Designing a minibinder against a bifunctional adenosylcobalamin biosynthesis protein

A surface that mixes oily and charged side chains poses a double problem: a binder has to cover the nonpolar groups without stripping water from polar groups that then find no partner. The site considered here, on the bifunctional adenosylcobalamin biosynthesis protein from Acetobacteraceae, was such a surface, with methionines and aromatic rings lying among lysines, arginines and acids.

The target sequence, possibly a single domain of the protein, was: MIHFILGGAKSGKSHYAETQLIPYPQPWIYLATGRAWDDEMKKKIKDHQCRRGKGWVTIEEPIEMANYLSKTTETPILIDCLTLWLTNLMMDNRNIQDEIQKLVACLQSYQGDVFIVSNEVGQGIVPADFMARKFRNHAGNLHQEIAKIADKFTFIIAGYPVQLKG

The starting design, a three-helix minibinder of 76 residues, was: MSIEQKQERAFIALLNLKLQVEEYMEDEPDEVLESFVGQLEEAIAGFDGDVEKTEAERESLFDRIIELIEKLEAAQ

Computed backbone of the complex, before any changes:
Amino acid sequence: MIHFILGGAKSGKSHYAETQLIPYPQPWIYLATGRAWDDEMKKKIKDHQCRRGKGWVTIEEPIEMANYLSKTTETPILIDCLTLWLTNLMMDNRNIQDEIQKLVACLQSYQGDVFIVSNEVGQGIVPADFMARKFRNHAGNLHQEIAKIADKFTFIIAGYPVQLKG
Amino acid sequence: MSIEQKQERAFIALLNLKLQVEEYMEDEPDEVLESFVGQLEEAIAGFDGDVEKTEAERESLFDRIIELIEKLEAAQ
């Protein structure tokens, strides 16, 4: 089962996603796509991981999520988040379409339940910068591909979930 | 690297950093980091061609941002 969860900054989307895994038998995997910049940030991330609480196993995978999914079966996974993943791919000059298709294939083959968090990256405000538009087009394509394969699709507005699919 | 490539890389790095700080703040609110996010948002908005800078000044800014990106990547 694939559950896609989309929301803006401070919408409560990550908290909502975490609560969806609580009914599952422990452990729960938190697949983090963030990168640490320096030793102070590494310490803050480690402290944040410790505060996530019992039952969670945090895996840091900024780019190669498909490799991790192929090695794990049946364990419920929370991916947080696709938007950071996309920026990581772009920073590494990866082929975005190829990486999206690779992830989609791995998600469809995964036997466990997956909860996927991403950021809503704006709407009809006309982008003045070509670079912002390029990123928004990639994010839009990624979100459409994930929504196609998702069994459930939820949009979070100010902490309130809106079911768009499933 | 062309000035367009430098601009793209700098923009993506600023966005990446903003998103990571915002994720951290979901569980650990911090007024200093909120101010920092505001500065990142202003820098990102400045990519829309608010250009009192010469092309050379713009390239120097992009080089500085790219140096920060490389530092962030090396910290992995």

All structures here were predicted, and every verdict on binding was computed from their interfaces rather than measured. Each round mutated the best binder so far, called the incumbent, and mutations were carried forward only if they improved on it.

Round 1 paired Q20V in helix 1 with Q76E at the binder's C terminus. The starting design could not be placed reliably on the target, so neither glutamine had assignable contacts. After these mutations, predicted affinity held. The variant's placement was also uncertain, and the starting design remained the incumbent.

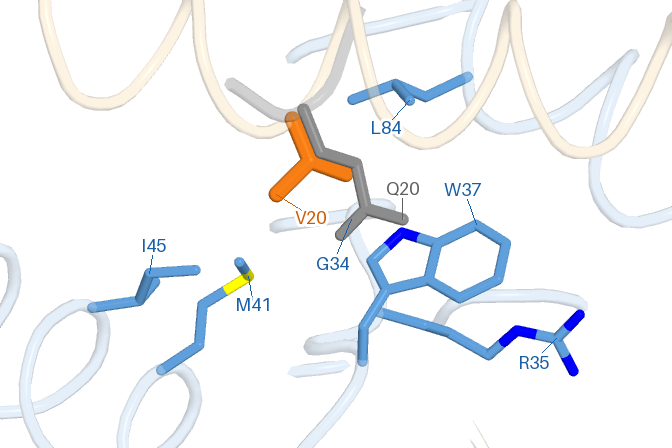
Binder mutation Q20V, with the old side chain in gray, the new one in orange, and target residues including W37, M41 and L84 in blue. In every panel, a dashed line is a polar contact in that particular model; the text follows the consensus of the predictions, so the two can differ.

Round 2 tried I12F, putting an aromatic ring in place of a helix 1 isoleucine whose partners were unknown. When it was introduced, modelled binding held steady. No dependable binding mode emerged, and the mutation was dropped.

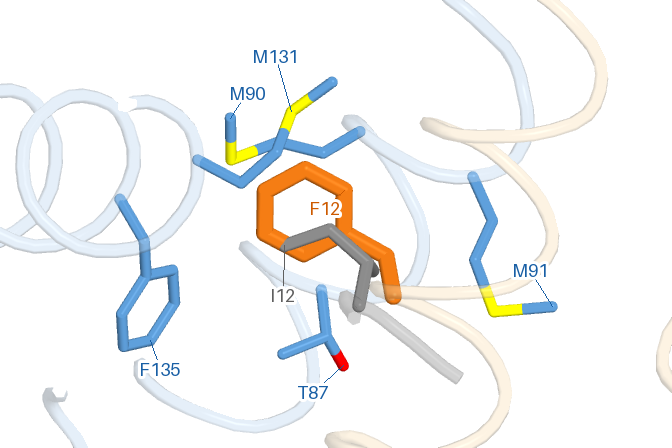
Binder mutation I12F with target residues T87, M90, M91, M131 and F135.

Round 3 shortened an acid in helix 1 with E26D and neutralized one in helix 2 with E34Q. Neither glutamate had established contacts. The pair was predicted to be affinity-neutral. The binder's position stayed unresolved, and neither mutation was kept.

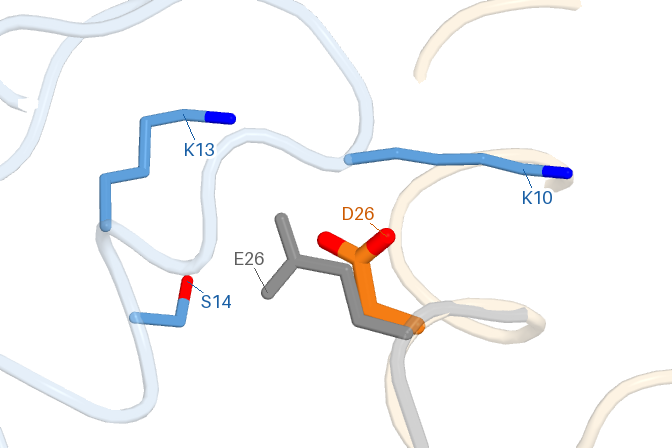
Binder mutation E26D with target residues K10, K13 and S14.

Round 4 removed the same unplaced helix 1 carboxylate altogether, through E26A. Expected affinity stayed level. With still no trustworthy complex to interpret, the incumbent kept its glutamate.

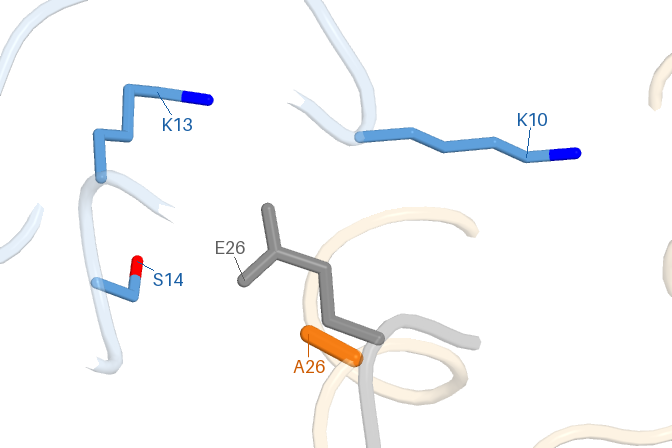
Binder mutation E26A with target residues K10, K13 and S14.

Round 5 installed tryptophans through I12W and Q76W, at positions with no defined partners in the incumbent. With both introduced, computed binding was about the same. Contacts could be read this time: binder W12 lay against target M90, M91, M131 and F135, and binder W76 against target K44. Plausible packing did not amount to a better design, and both were set aside.

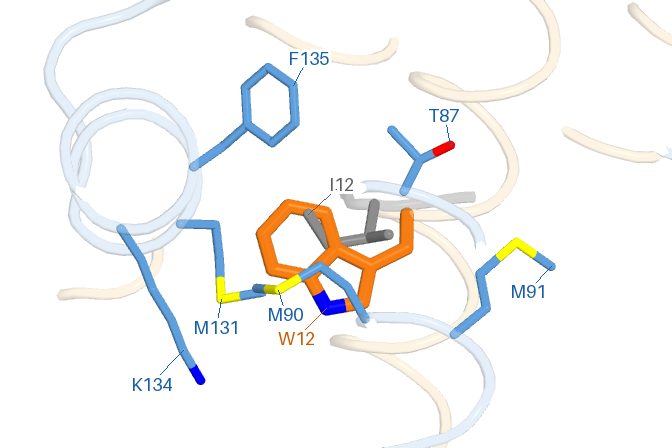
Binder mutation I12W with target residues including M90, M91, M131 and F135.

Round 6 made E23I, exchanging a helix 1 acid of undetermined contacts for a branched hydrocarbon. The prediction classed it as affinity-enhancing. Binder I23 nestled against target C81 and L84. These nonpolar neighbors probably suited isoleucine better than glutamate, which is costly to remove from water. The E23I variant became the incumbent.

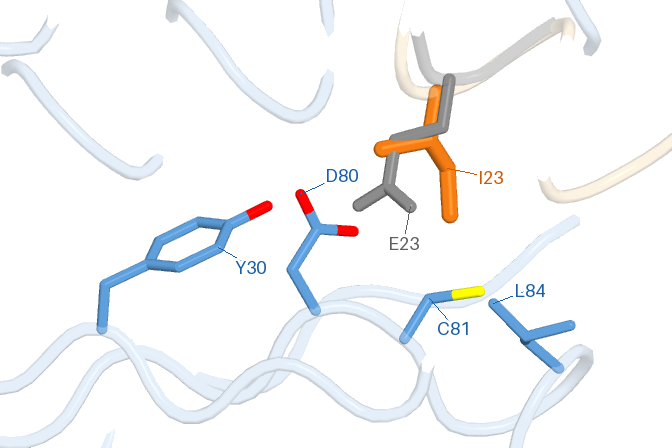
Binder mutation E23I with target residues Y30, D80, C81 and L84.

Round 7 combined the loop mutation D48N with Q76W. Binder D48 had made a backbone hydrogen bond to target D129, while binder Q76 had rested on target E40, M41 and K44 and hydrogen-bonded to the M41 backbone. Following these mutations, predicted affinity held. N48 only grazed target P127, A128 and D129, and W76 found no lasting partner. The lost contacts may have been worth little. Neither mutation was retained.

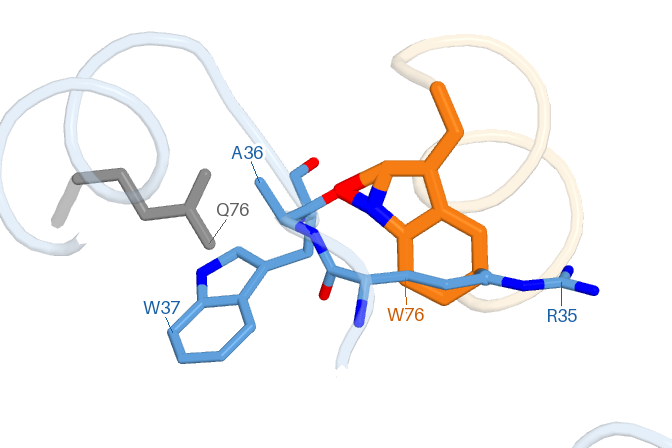
Binder mutation Q76W with target residues R35, A36 and W37, the old binder overlaid on the new pose.

Round 8 tested E28D in the loop after helix 1, where the glutamate had leaned on target R51 and formed a salt bridge with it. When the shorter acid was introduced, modelled binding held steady. D28 scarcely reached that arginine, while binder Q20 gained contact with target R35. Either the bridge mattered little or the new contact offset its loss. The incumbent stood.

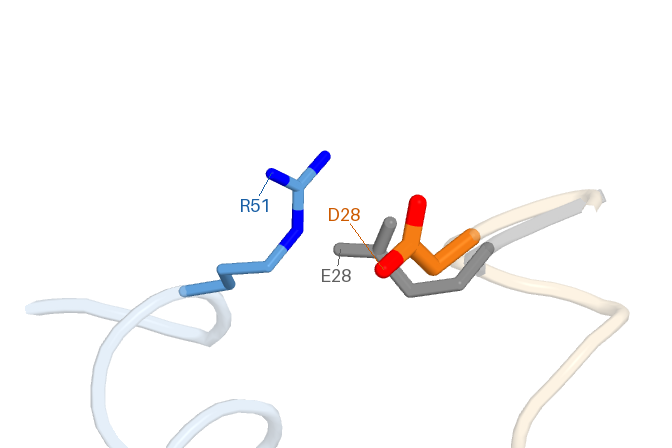
Binder mutation E28D with target residue R51.

Round 9 made L15V in helix 1, trimming a leucine that had touched target T87 and F135. It was computed to be affinity-neutral. Valine reached the same residues, suggesting that leucine's extra bulk was unnecessary, but the mutation was not adopted.

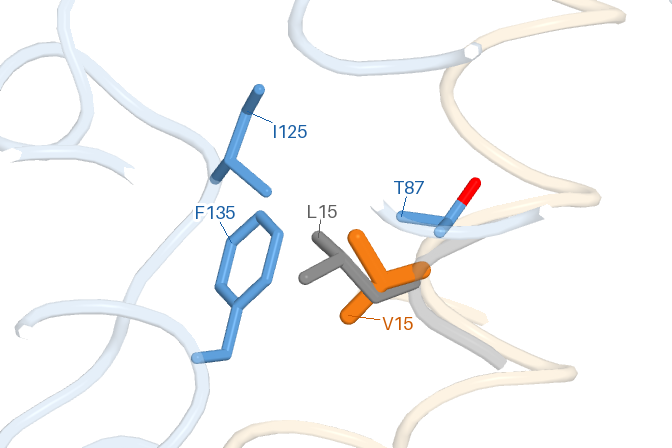
Binder mutation L15V with target residues T87, I125 and F135.

Round 10 used A13V to enlarge a helix 1 alanine that had just brushed target M91. Expected affinity was essentially unchanged as a result. Valine made fuller contact with the methionine, but perhaps buried too little extra surface to matter. Alanine stayed.

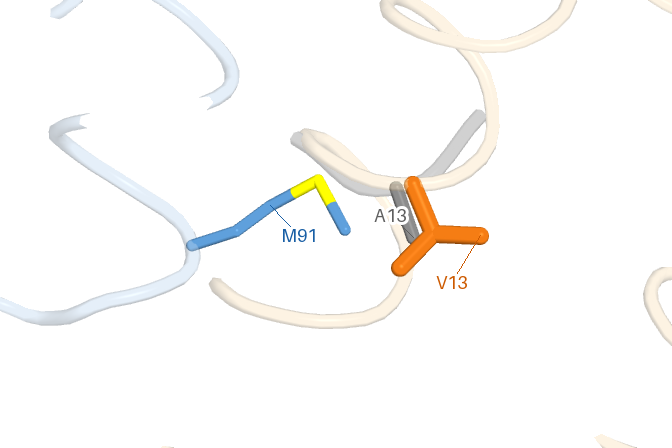
Binder mutation A13V with target residue M91.

Round 11 tried D48H, revisiting the loop aspartate with the backbone hydrogen bond to target D129. With histidine in place, predicted binding remained level. H48 skimmed target P127, A128 and D129. Elsewhere, binder Q20 gained contact with target R35 and W37, and binder V21 with W37, while binder Q76 left target K44 and binder E73 no longer sat near the like charge of target D38. As in round 7, the hydrogen bond appeared dispensable. The incumbent was unchanged.

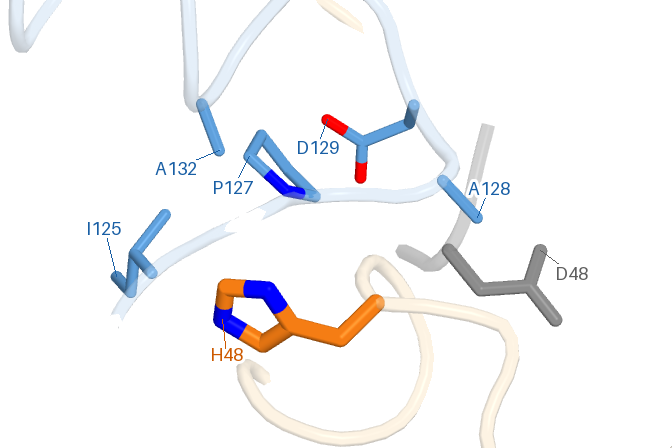
Binder mutation D48H with target residues including P127, A128 and D129.

Round 12 introduced L72F in helix 3, where leucine had made no persistent contact with the target. The modelled effect was affinity-neutral. The ring made only glancing contact with target W37 and K44, probably too little to help, and was not kept.

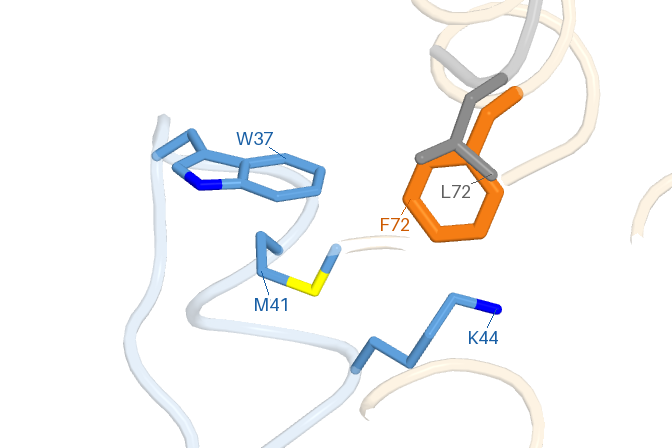
Binder mutation L72F with target residues W37, M41 and K44.

Round 13 made N16Y in the middle of helix 1. The asparagine had hydrogen-bonded to target T87 and N88 and fitted against T87 and M91. As a result of the mutation, predicted affinity decreased. The binder could no longer be placed with confidence, so tyrosine's contacts were unknown. Most likely, a bulky ring could not reproduce the fit and hydrogen bonds of a compact amide. Asparagine was retained.

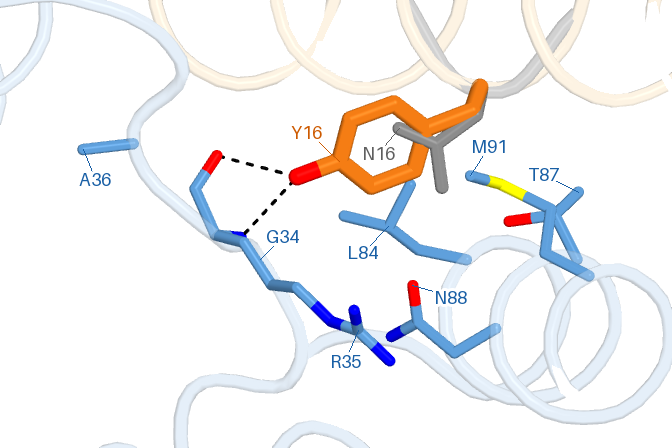
Binder mutation N16Y with target residues including L84, T87, N88 and M91.

Round 14 tested L15E, placing a charge where the helix 1 leucine had met target T87 and F135. When it entered the incumbent, computed binding improved. E15 still touched target F135, and the binder shifted: its F11 reached target F135, its L19 target N119, and its E22 target A9. Binder E26 lost a salt bridge to target K13 and a hydrogen bond to the backbone of target S14, while binder D27 escaped the like charge of target E18.

Glutamate can lay its methylene groups against a ring while leaving its charge in water. Since valine had kept leucine's contacts without benefit, the gain plausibly came from the repositioning that accompanied a more polar residue. L15E was carried forward with E23I.

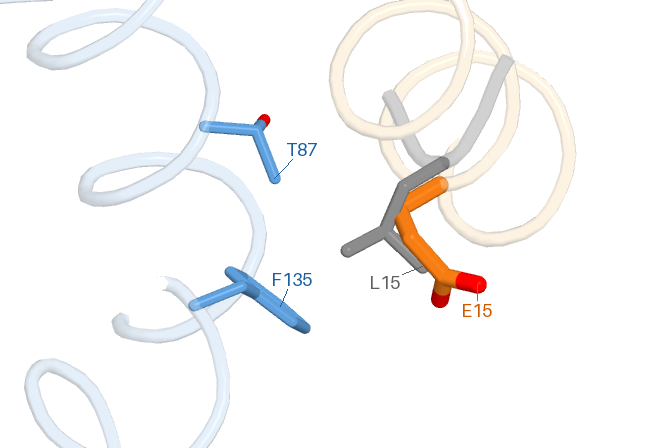
Binder mutation L15E with target residues T87 and F135.

Round 15 made A10V at a helix 1 position with no regular target partner. It was predicted to be affinity-enhancing. Valine had no such partner either, so direct contacts did not explain the result. Elsewhere, binder A13 met target W37, binder N16 hydrogen-bonded to that tryptophan, and binder L17 reached target M41. Contacts from binder Y24, D30 and L33 to target M41, K44 and W37, respectively, disappeared. An indirect effect on helix packing was possible. A10V joined the incumbent.

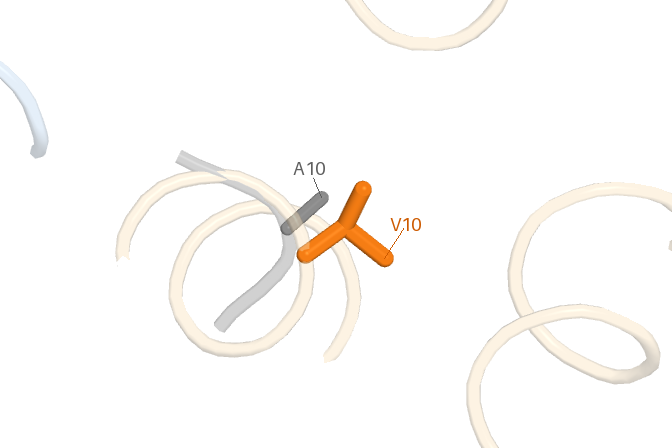
Binder mutation A10V, with no target residue near enough to be drawn.

Round 16 combined D27K at the end of helix 1 with L68E in helix 3. Neither original residue had consistently touched the target in the incumbent. As a result of the pair, predicted affinity increased greatly. K27 formed a salt bridge with target E18 and lay against target R52 despite their like charges, whereas E68 had no stable target contact.

The binder moved again, bringing its E8 onto target M90 and its Q20 onto target A36, and its E26 hydrogen-bonded to target S14. Binder F11 left target F135, and binder A13 and N16 lost their links to target W37. The new salt bridge was an attractive explanation, but neither mutation was tested alone, so the credit belonged to the pair. Both were carried forward.

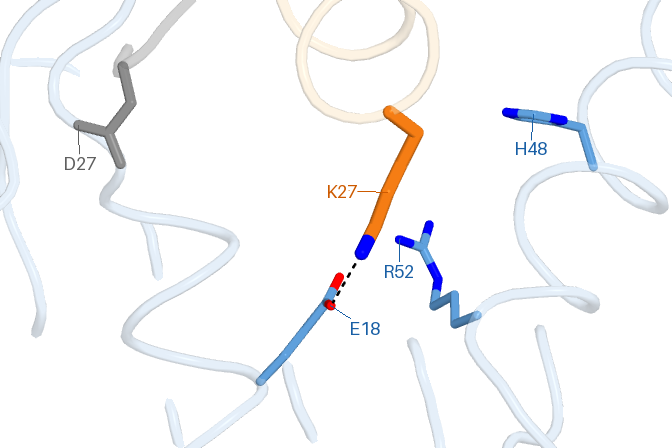
Binder mutation D27K with target residues E18, H48 and R52, the old binder overlaid on the new pose.

Round 17 paired E15V with L19Y, both in helix 1. Binder E15 had rested on target F135, and binder L19 against target T83, L84 and N119. When the two were introduced, modelled binding declined sharply. V15 touched target T87 and F135, while Y19 kept target T83 and N119 but exchanged L84 for F135. In the shifted complex, binder E8 and Q20 lost target M90 and A36, respectively, and binder D48 pressed against the like-charged target D129. Binder K27 gained target H48, and binder E26 drew away from target D80.

Tyrosine may have been too large for the leucine's space. However, valine also undid the favorable glutamate of round 14, so the blame could not be assigned to either alone. Both mutations were discarded.

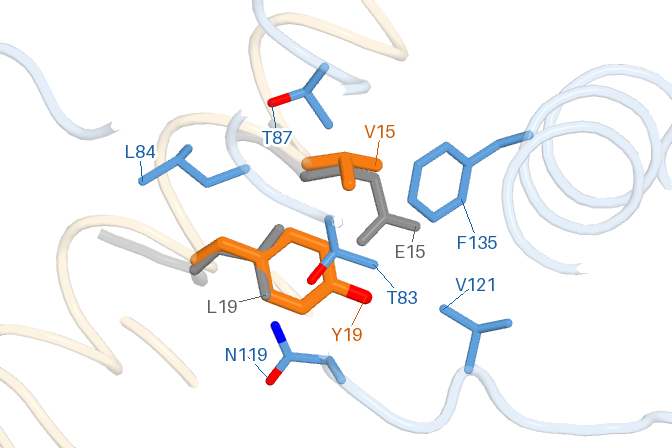
Binder mutations L19Y and E15V with target residues including T83, L84, T87, N119 and F135.

The best design was therefore the incumbent from round 16, carrying A10V, L15E, E23I, D27K and L68E. It had a confidently modelled interface and was predicted to bind far better than the starting design.

Its sequence was: MSIEQKQERVFIALENLKLQVEIYMEKEPDEVLESFVGQLEEAIAGFDGDVEKTEAERESLFDRIIEEIEKLEAAQ

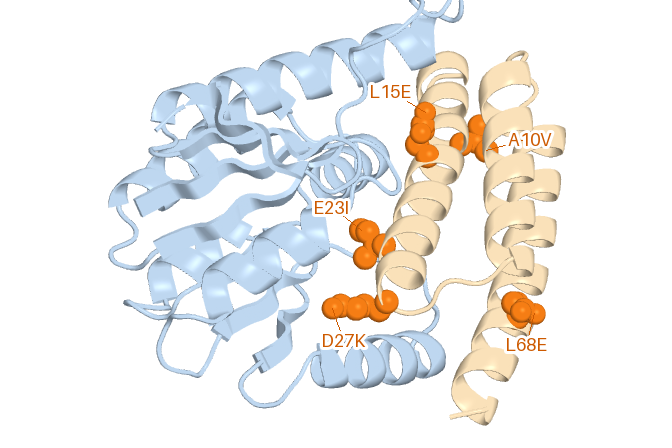
The final complex, with the target in pale blue, the binder in pale orange, and side chains that differ from the start as orange spheres.

The predictions favored an interface carried mainly by helix 1, with nonpolar side chains surrounding a compact hydrogen-bonding residue. Binder I12 covered target T87, M90, M91 and F135, binder F11 met target M131 and A132, and binder L19 fitted against target T83, L84 and N119. Among them, binder N16 hydrogen-bonded to target T87 and N88. Glutamate was preferred to leucine at binder position 15, beside target F135. Isoleucine at binder position 23 and valine at 10 each helped when introduced, although neither was among the final contacts.

A second nonpolar patch centered on target W37 and M41, which together were covered by binder L17 and Q20 and by F62, I65, I66, I69 and E70 of helix 3. Those helix 3 residues were never mutated, so their importance rested on the predicted structure alone.

Around these patches, the favored design offered complementary charges. Binder E8, E26 and E34 paired with target K134, K13 and K10, respectively, and binder K27, which arrived together with E68, paired with target E18. The predictions argued against tyrosine at binder position 16, and against tyrosine at 19 combined with valine at 15, and they gave no reward for extra bulk at 13, 48, 72 or 76. What they favored was a close-fitting helix that kept asparagine at 16 and leucine at 19, with matching charges toward its ends.